# Swaps in a minibinder against Rhizobium acyl carrier protein

Target, acyl carrier protein from Rhizobium: MSMDIFYKLREILVEKAGKERSEIQFDTKLEELGIDSFDFIEFVFFVEDAFGIQLDINYNDVGGRLQTMGDVAKAVEGYVNAKASSQSVADQLPCAKSA

Starting binder: SPSIKEVLKEIRDVLLEGGFSEENLREAKDYAKVIVKLAKEGPYSKEVKSLLMQLIQMIPQMVREKGNVSEANKQRFRDLLLELLRIVENN

Predicted complex (target, then binder):
């Protein structure tokens, strides 16, 4: 689940922020990506739109609570799982566990 | 495409004139997305960009409050927005 979300986050950064896919790994530190505060909040907006969620994340989290791309993926996974639970759980939970 | 001045005026109309309802805050968030894009593309000073970021970061927080925005946060947002409008109207 978190790796699938990470791959989507990486593609967003490649497509929307012009980053090189090879520079972005699960353990890559956000501060190493060379993005400023406006780039980060725009990224958060793109992520929200792509997953249909509302994130509780801002630039002050970078380098603290959110250090790596993996940290962002885990945060997004939490919101995705919460959204799935509030709607229908039929097939999504089995797929998430088998991934 | 709209200028930052025009988008800031839309936010003023939606929130300062229309109130800080959950619906209005979500609309303001859509305008904030446009502001972010314009701020990245425009030749704005560090001071203007800092004020824009402060303003924009307040909007998601207020959306999470679901229409129960404190009077202190409403006043801070109003002060930031009106200051920004004053600055950009002089340019």
């Amino acid at each position: 689940m978190s790796m699938d979300i990470f791959y989507k986050l990486r593609e967003i950064l490649v497509e929307k922020a012009g980053k090189e896919r090879s520079e972005i790994q699960f353990d890559t530190k956000l501060e190493e990506l060379g993005i400023d505060s406006f780039d980060f909040i725009e990224f958060v907006f793109f992520v929200e739109d792509a997953f249909g969620i509302q994130l509780d994340i801002n630039y002050n989290d970078v380098g603290g609570r959110l250090q790596t791309m993996g940290d962002v993926a885990k945060a997004v996974e939490g919101y995705v799982n919460a959204k799935a639970s509030s709607q229908s759980v039929a097939d999504q939970l089995p797929c998430a566990k088998s991934a | 495409s709209p200028s930052i001045k025009e988008v800031l005026k839309e936010i003023r109309d939606v929130l300062l004139e229309g109130g800080f309802s959950e619906e209005n805050l979500r609309e303001a968030k859509d305008y904030a997305k446009v502001i972010v894009k314009l701020a990245k593309e425009g030749p704005y000073s560090k001071e203007v960009k800092s004020l824009l970021m402060q303003l924009i970061q307040m909007i998601p927080q207020m959306v999470r409050e679901k229409g129960n925005v404190s009077e202190a946060n409403k006043q801070r947002f109003r002060d930031l927005l009106l200051e920004l409008l004053r600055i950009v109207e002089n340019n």

Every structure and binding outcome here was predicted, and none was measured.

Trial 1. Once K29Q, A32M and A39T were made, the predicted interaction with the target was undermined. Binder K29 had lain against target F45 and formed a salt bridge with target E48; glutamine kept neither. Binder M32 found no lasting partner, while T39 still touched target F38. The lost charge pair may have mattered, but the swaps were not separated. The start remained the running best.

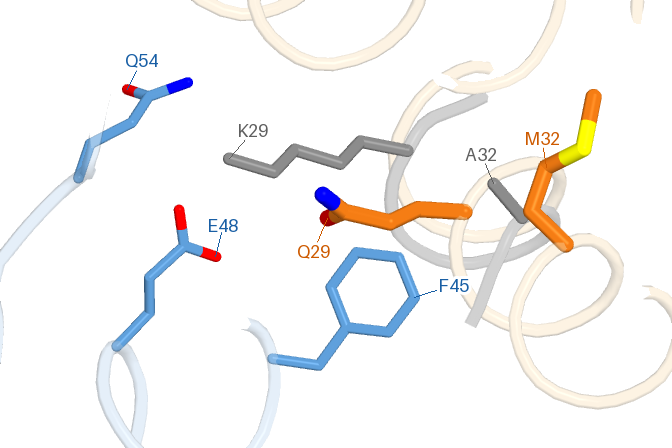
K29Q and A32M near target F45, E48 and Q54, with old side chains gray, new ones orange and target residues blue. Dashes in these pictures mark polar contacts in a single prediction; the text counts only contacts that most of the models share.

Trial 2. In the K37P, A39L and Q57G variant, predicted recognition of the target was far poorer. Binder A39 had rested on target F38, while the other replaced residues only brushed the target. No reliable complex emerged. Proline and glycine both tend to destabilize helices, a possible cause, and the swaps were dropped.

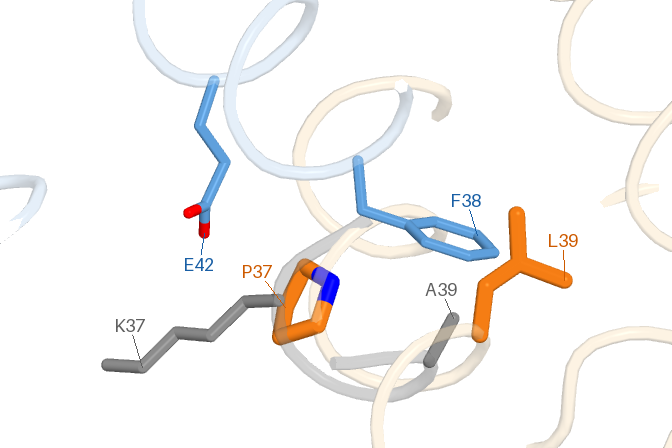
A39L and K37P with target F38 and E42.

Trial 3. The sequence containing K33E was predicted to bind much more loosely. Binder K33 had laid its chain against target F45 and paired its positive tip with target D49. Glutamate probably turned that attraction into repulsion. The variant could not be placed with confidence, and lysine stayed.

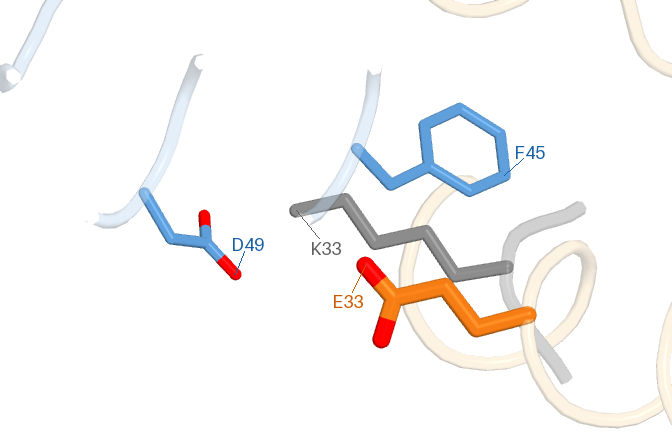
K33E with target F45 and D49.

Trial 4. If tested, D30A would be expected to come out about level with the running best. Neither aspartate nor alanine at this helix 2 position engaged the target consistently, which likely explained the indifference. The swap was not kept.

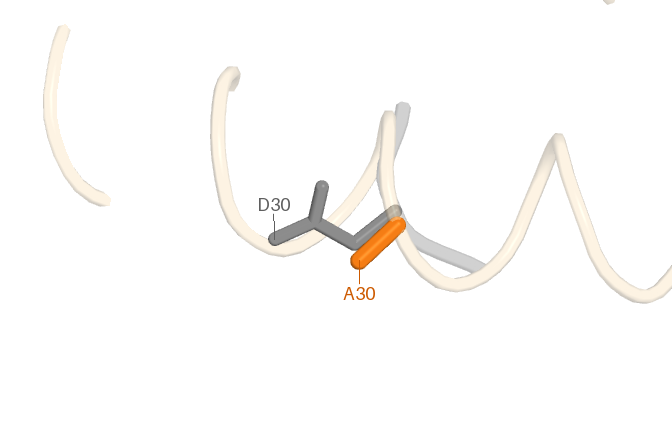
D30A, with no target residue near enough to draw.

Trial 5. Should the binder carry K37R, its affinity was predicted to hold roughly steady. Binder K37 had only grazed target E42, and arginine kept the charge without settling on a partner. Little seemed at stake, and lysine stayed.

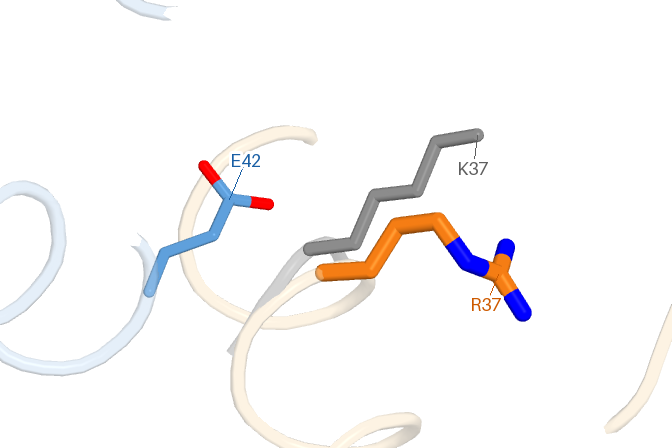
K37R with target E42.

Trial 6. Given K33V, R78E and L82D, the model expected diminished binding. Valine could not reproduce binder K33's salt bridge to target D49. The other swaps put acids on helix 4, at positions without lasting target contact, and might have disturbed the fold or overall charge. The complex was too uncertain to interpret, and all were discarded.

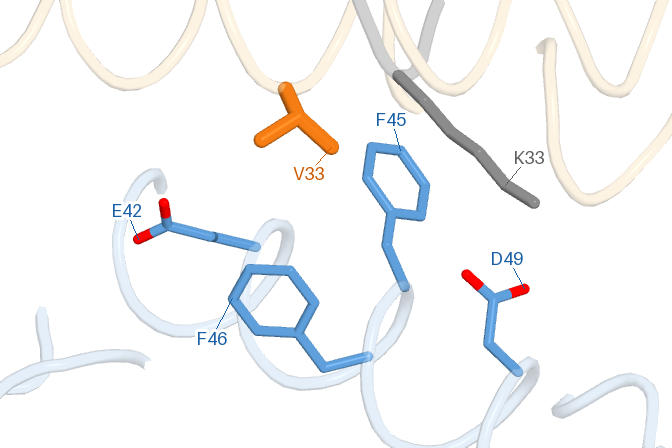
K33V with target E42, F45, F46 and D49.

Trial 7. Once K33R, I56Y and Q57T were made, the modelled interaction was severely undermined. Arginine preserved the charge at binder position 33, but tyrosine added bulk where binder I56 had skimmed target F38 and I41. Crowding was conceivable, though without a dependable complex no single swap could be blamed. None was kept.

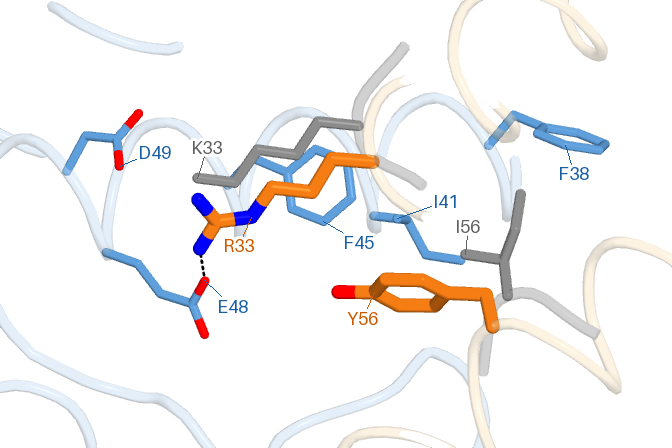
K33R and I56Y with target F38, I41, F45, E48 and D49.

Trial 8. In the M53F variant, predicted recognition was better. On binder helix 3, methionine had nestled against target S37, F38 and I41. Phenylalanine kept those neighbours and also reached target Y59, although binder L52 let go of target F38. The ring plausibly covered this largely hydrophobic patch more fully. This became the running best.

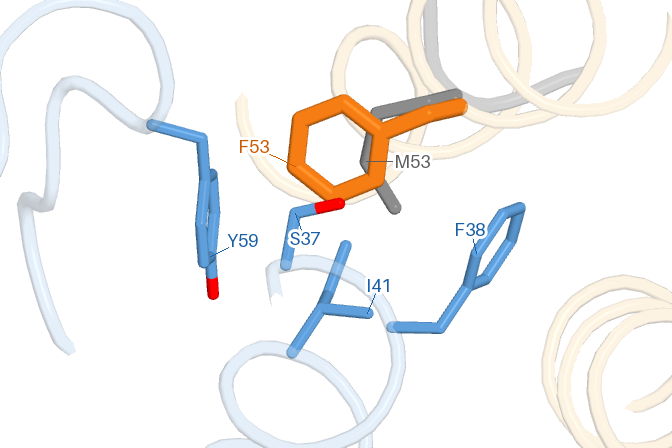
M53F with target S37, F38, I41 and Y59.

Trial 9. The sequence containing F53L, P60M and Q61Y was predicted to bind more tightly. Binder L53 kept target S37 and I41 but gave up F38 and Y59, while binder L52 and I56 closed on target F38. Binder P60 had touched only target F45; methionine spread across target I41, V44 and F45. Binder Y61 made no lasting contact. The wider hydrophobic coverage from M60, and removing a proline from a helix, were plausible contributors, but neither was isolated. All three swaps entered the running best.

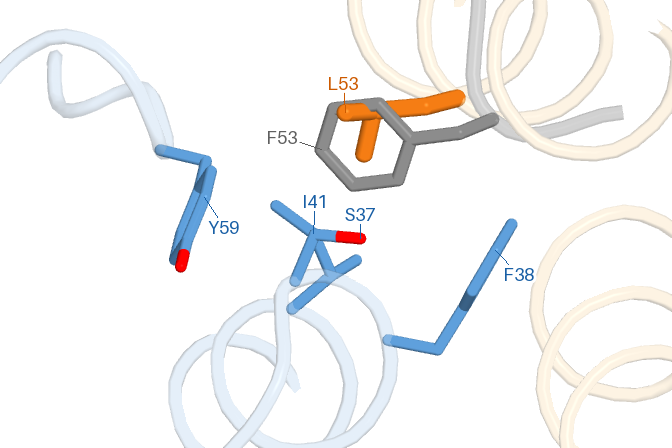
F53L with target S37, F38, I41 and Y59.

Trial 10. If tested, A32I would be expected to finish far behind the running best. Binder A32 had scarcely reached target F45. Isoleucine pressed against that ring, but binder V36 and I56 lost it and shifted toward target I41. The added bulk may have disturbed the surrounding fit, so a new contact was no guarantee of progress. Alanine stayed.

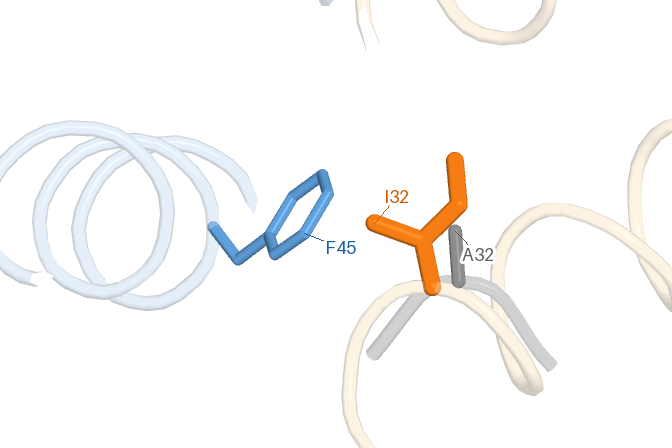
A32I with target F45.

Trial 11. Should the binder carry R64K, its predicted affinity would stay about the same. Binder R64 had touched target Q54, hydrogen-bonded to the backbone of target L55 and formed a salt bridge with target D56. Lysine merely leaned on target D56 and Y79, while binder K29 gained a hydrogen bond to target Q54. Arginine's polar bonds thus seemed dispensable, but the swap was not adopted.

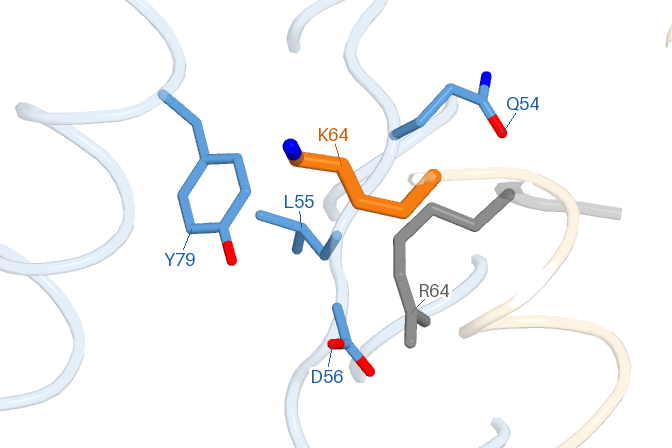
R64K with target Q54, L55, D56 and Y79.

Trial 12. Given A32L, K40H and Q57N, the model expected greatly diminished binding. Binder K40 had lain on target F38 and paired with target D39 and E42; histidine, shorter and mostly neutral, only hydrogen-bonded to D39. Binder N57 lost glutamine's contact with target I41 and its hydrogen bond to the target Y59 backbone. Binder L32 hardly met target F45, and binder M60 slipped off target I41 and V44. Any of these could have contributed, and all were dropped.

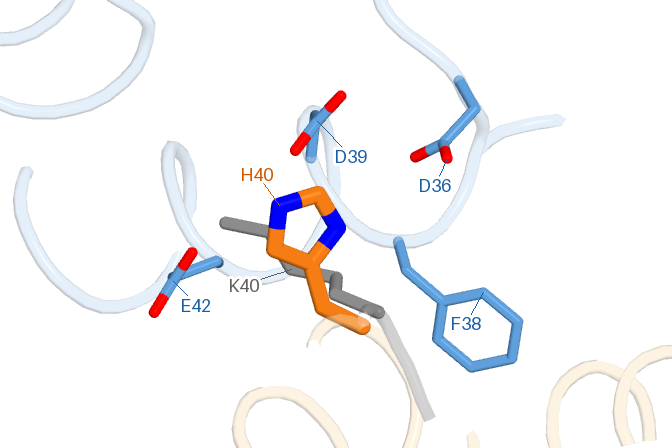
K40H with target D36, F38, D39 and E42.

Trial 13. Once K49I was made, the predicted interaction was weakened. Both side chains at binder position 49 touched target F38, but binder V36 and I56 lost target F45. Lysine's flexible chain, or its charge near an acidic surface, may have suited this spot better. Lysine stayed.

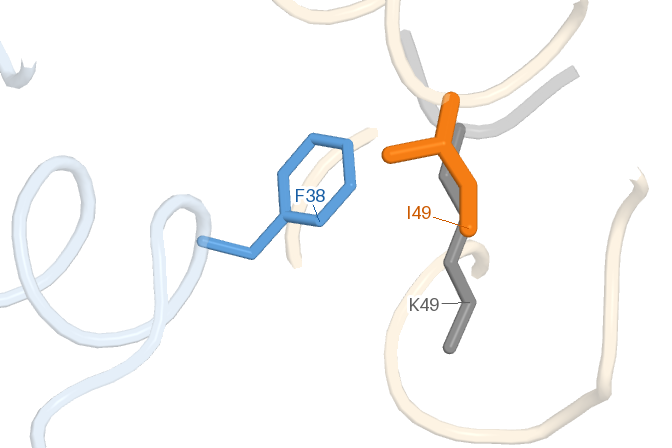
K49I with target F38.

Trial 14. In the R64A variant, predicted recognition was better. Alanine gave up arginine's salt bridge and hydrogen bond, only brushing target Q54, L55 and D56. Yet binder R26 now touched target Q54, binder K29 hydrogen-bonded to it, and binder Y61 met target D56. A small residue perhaps let this target loop settle more comfortably than arginine or lysine had. This became the running best.

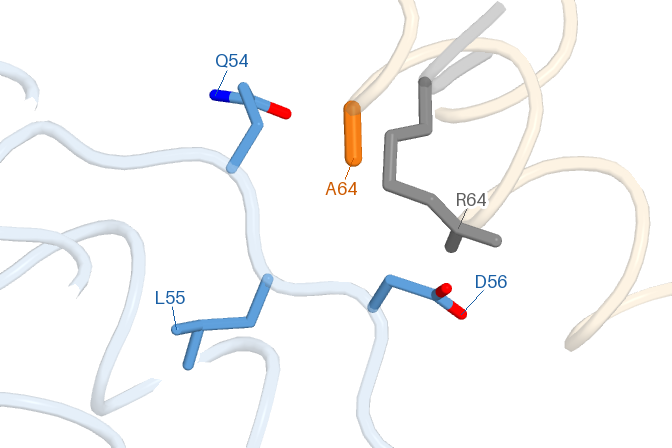
R64A with target Q54, L55 and D56.

Trial 15. The sequence containing R26K was predicted to bind with essentially unchanged tightness. Lysine lost binder R26's contact with target Q54, suggesting that this contact was worth little. Arginine stayed.

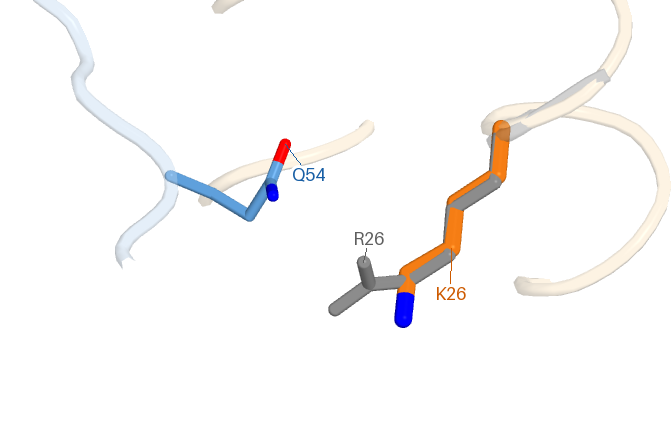
R26K with target Q54.

Trial 16. If tested in this background, K33E would be expected to fall behind the running best. Binder E33 still lay on target F45, but the salt bridge to target D49 was gone. The penalty was milder than in trial 3, perhaps because the remodelled helix 3 held the complex together. Lysine again stayed.

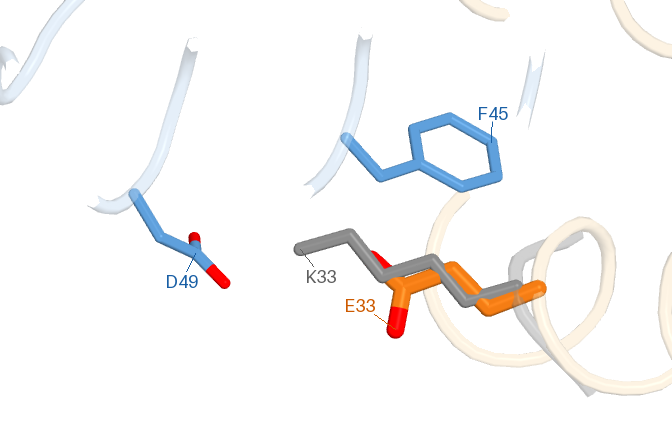
K33E with target F45 and D49.

Trial 17. Should the binder carry K49V, its affinity was predicted to fall. Valine still touched target F38, but binder I56 lost that ring and binder L53 lost target I41. As with isoleucine, a branched, uncharged residue seemed to unsettle the neighbouring packing. It was discarded.

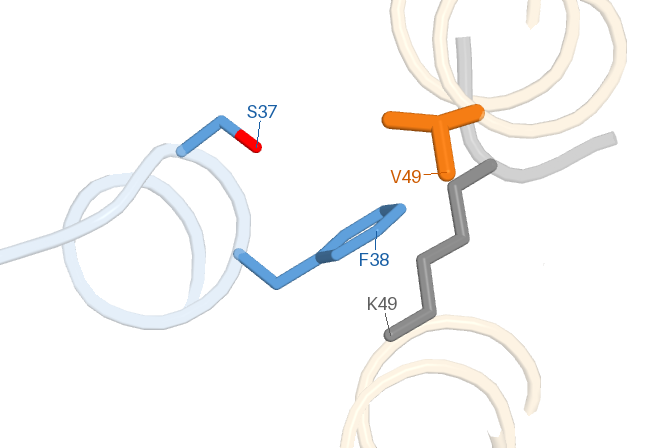
K49V with target S37 and F38.

Trial 18. Given A39V, K49R and L53N, the model expected diminished binding. Binder V39 and R49 both kept target F38, and R49 added a salt bridge to target D36. Binder L53 had by now covered target S37, F38 and I41, whereas asparagine retained only F38. A polar residue on this greasy patch may have outweighed the new charge pair, though the swaps were not separated. None was kept.

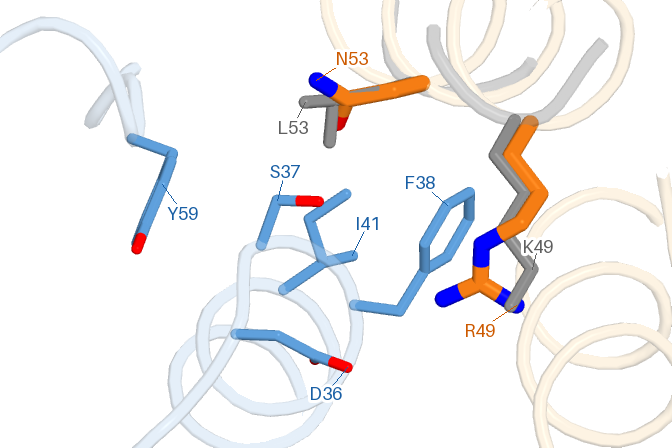
L53N and K49R with target D36, S37, F38, I41 and Y59.

The overall best came from trial 14. It carried M53L, P60M, Q61Y and R64A, and was predicted to bind far better than the start, with a confidently modelled interface.

Final binder: SPSIKEVLKEIRDVLLEGGFSEENLREAKDYAKVIVKLAKEGPYSKEVKSLLLQLIQMIMYMVAEKGNVSEANKQRFRDLLLELLRIVENN

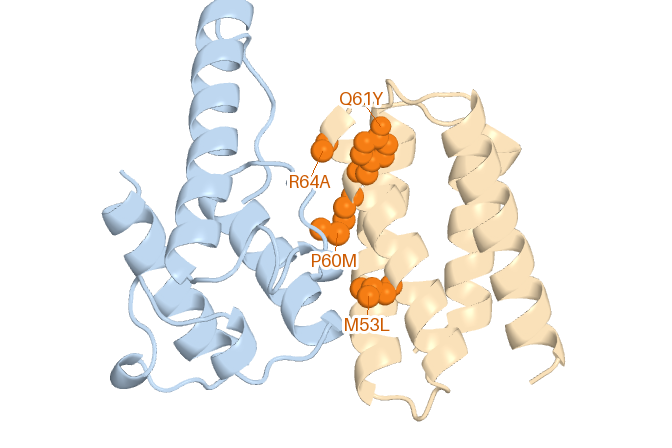
The final complex, with the target pale blue, the binder pale orange and side chains that differ from the start as orange spheres.

The predictions favored hydrophobic cover for target F38, I41, V44 and F45, supplied by binder V36, A39, L52, L53, I56 and M60. Around that core they favored lysines, whose chains could lie on the aromatic rings while their tips met acids: binder K29 with target E48, K33 with target D49, and K40 with target D39 and E42. Only K33's role was tested alone. Binder K49 was preferred beside target F38, and binder Q57 supplied a hydrogen bond to the target Y59 backbone.

Small side chains were favored at binder positions 32 and 64, while positions 26, 30 and 37 tolerated the single swaps tried. The predictions argued against an acid at binder position 33, bulk at 32, isoleucine or valine at 49 and, less certainly, a polar residue at 53 or helix breakers near the interface.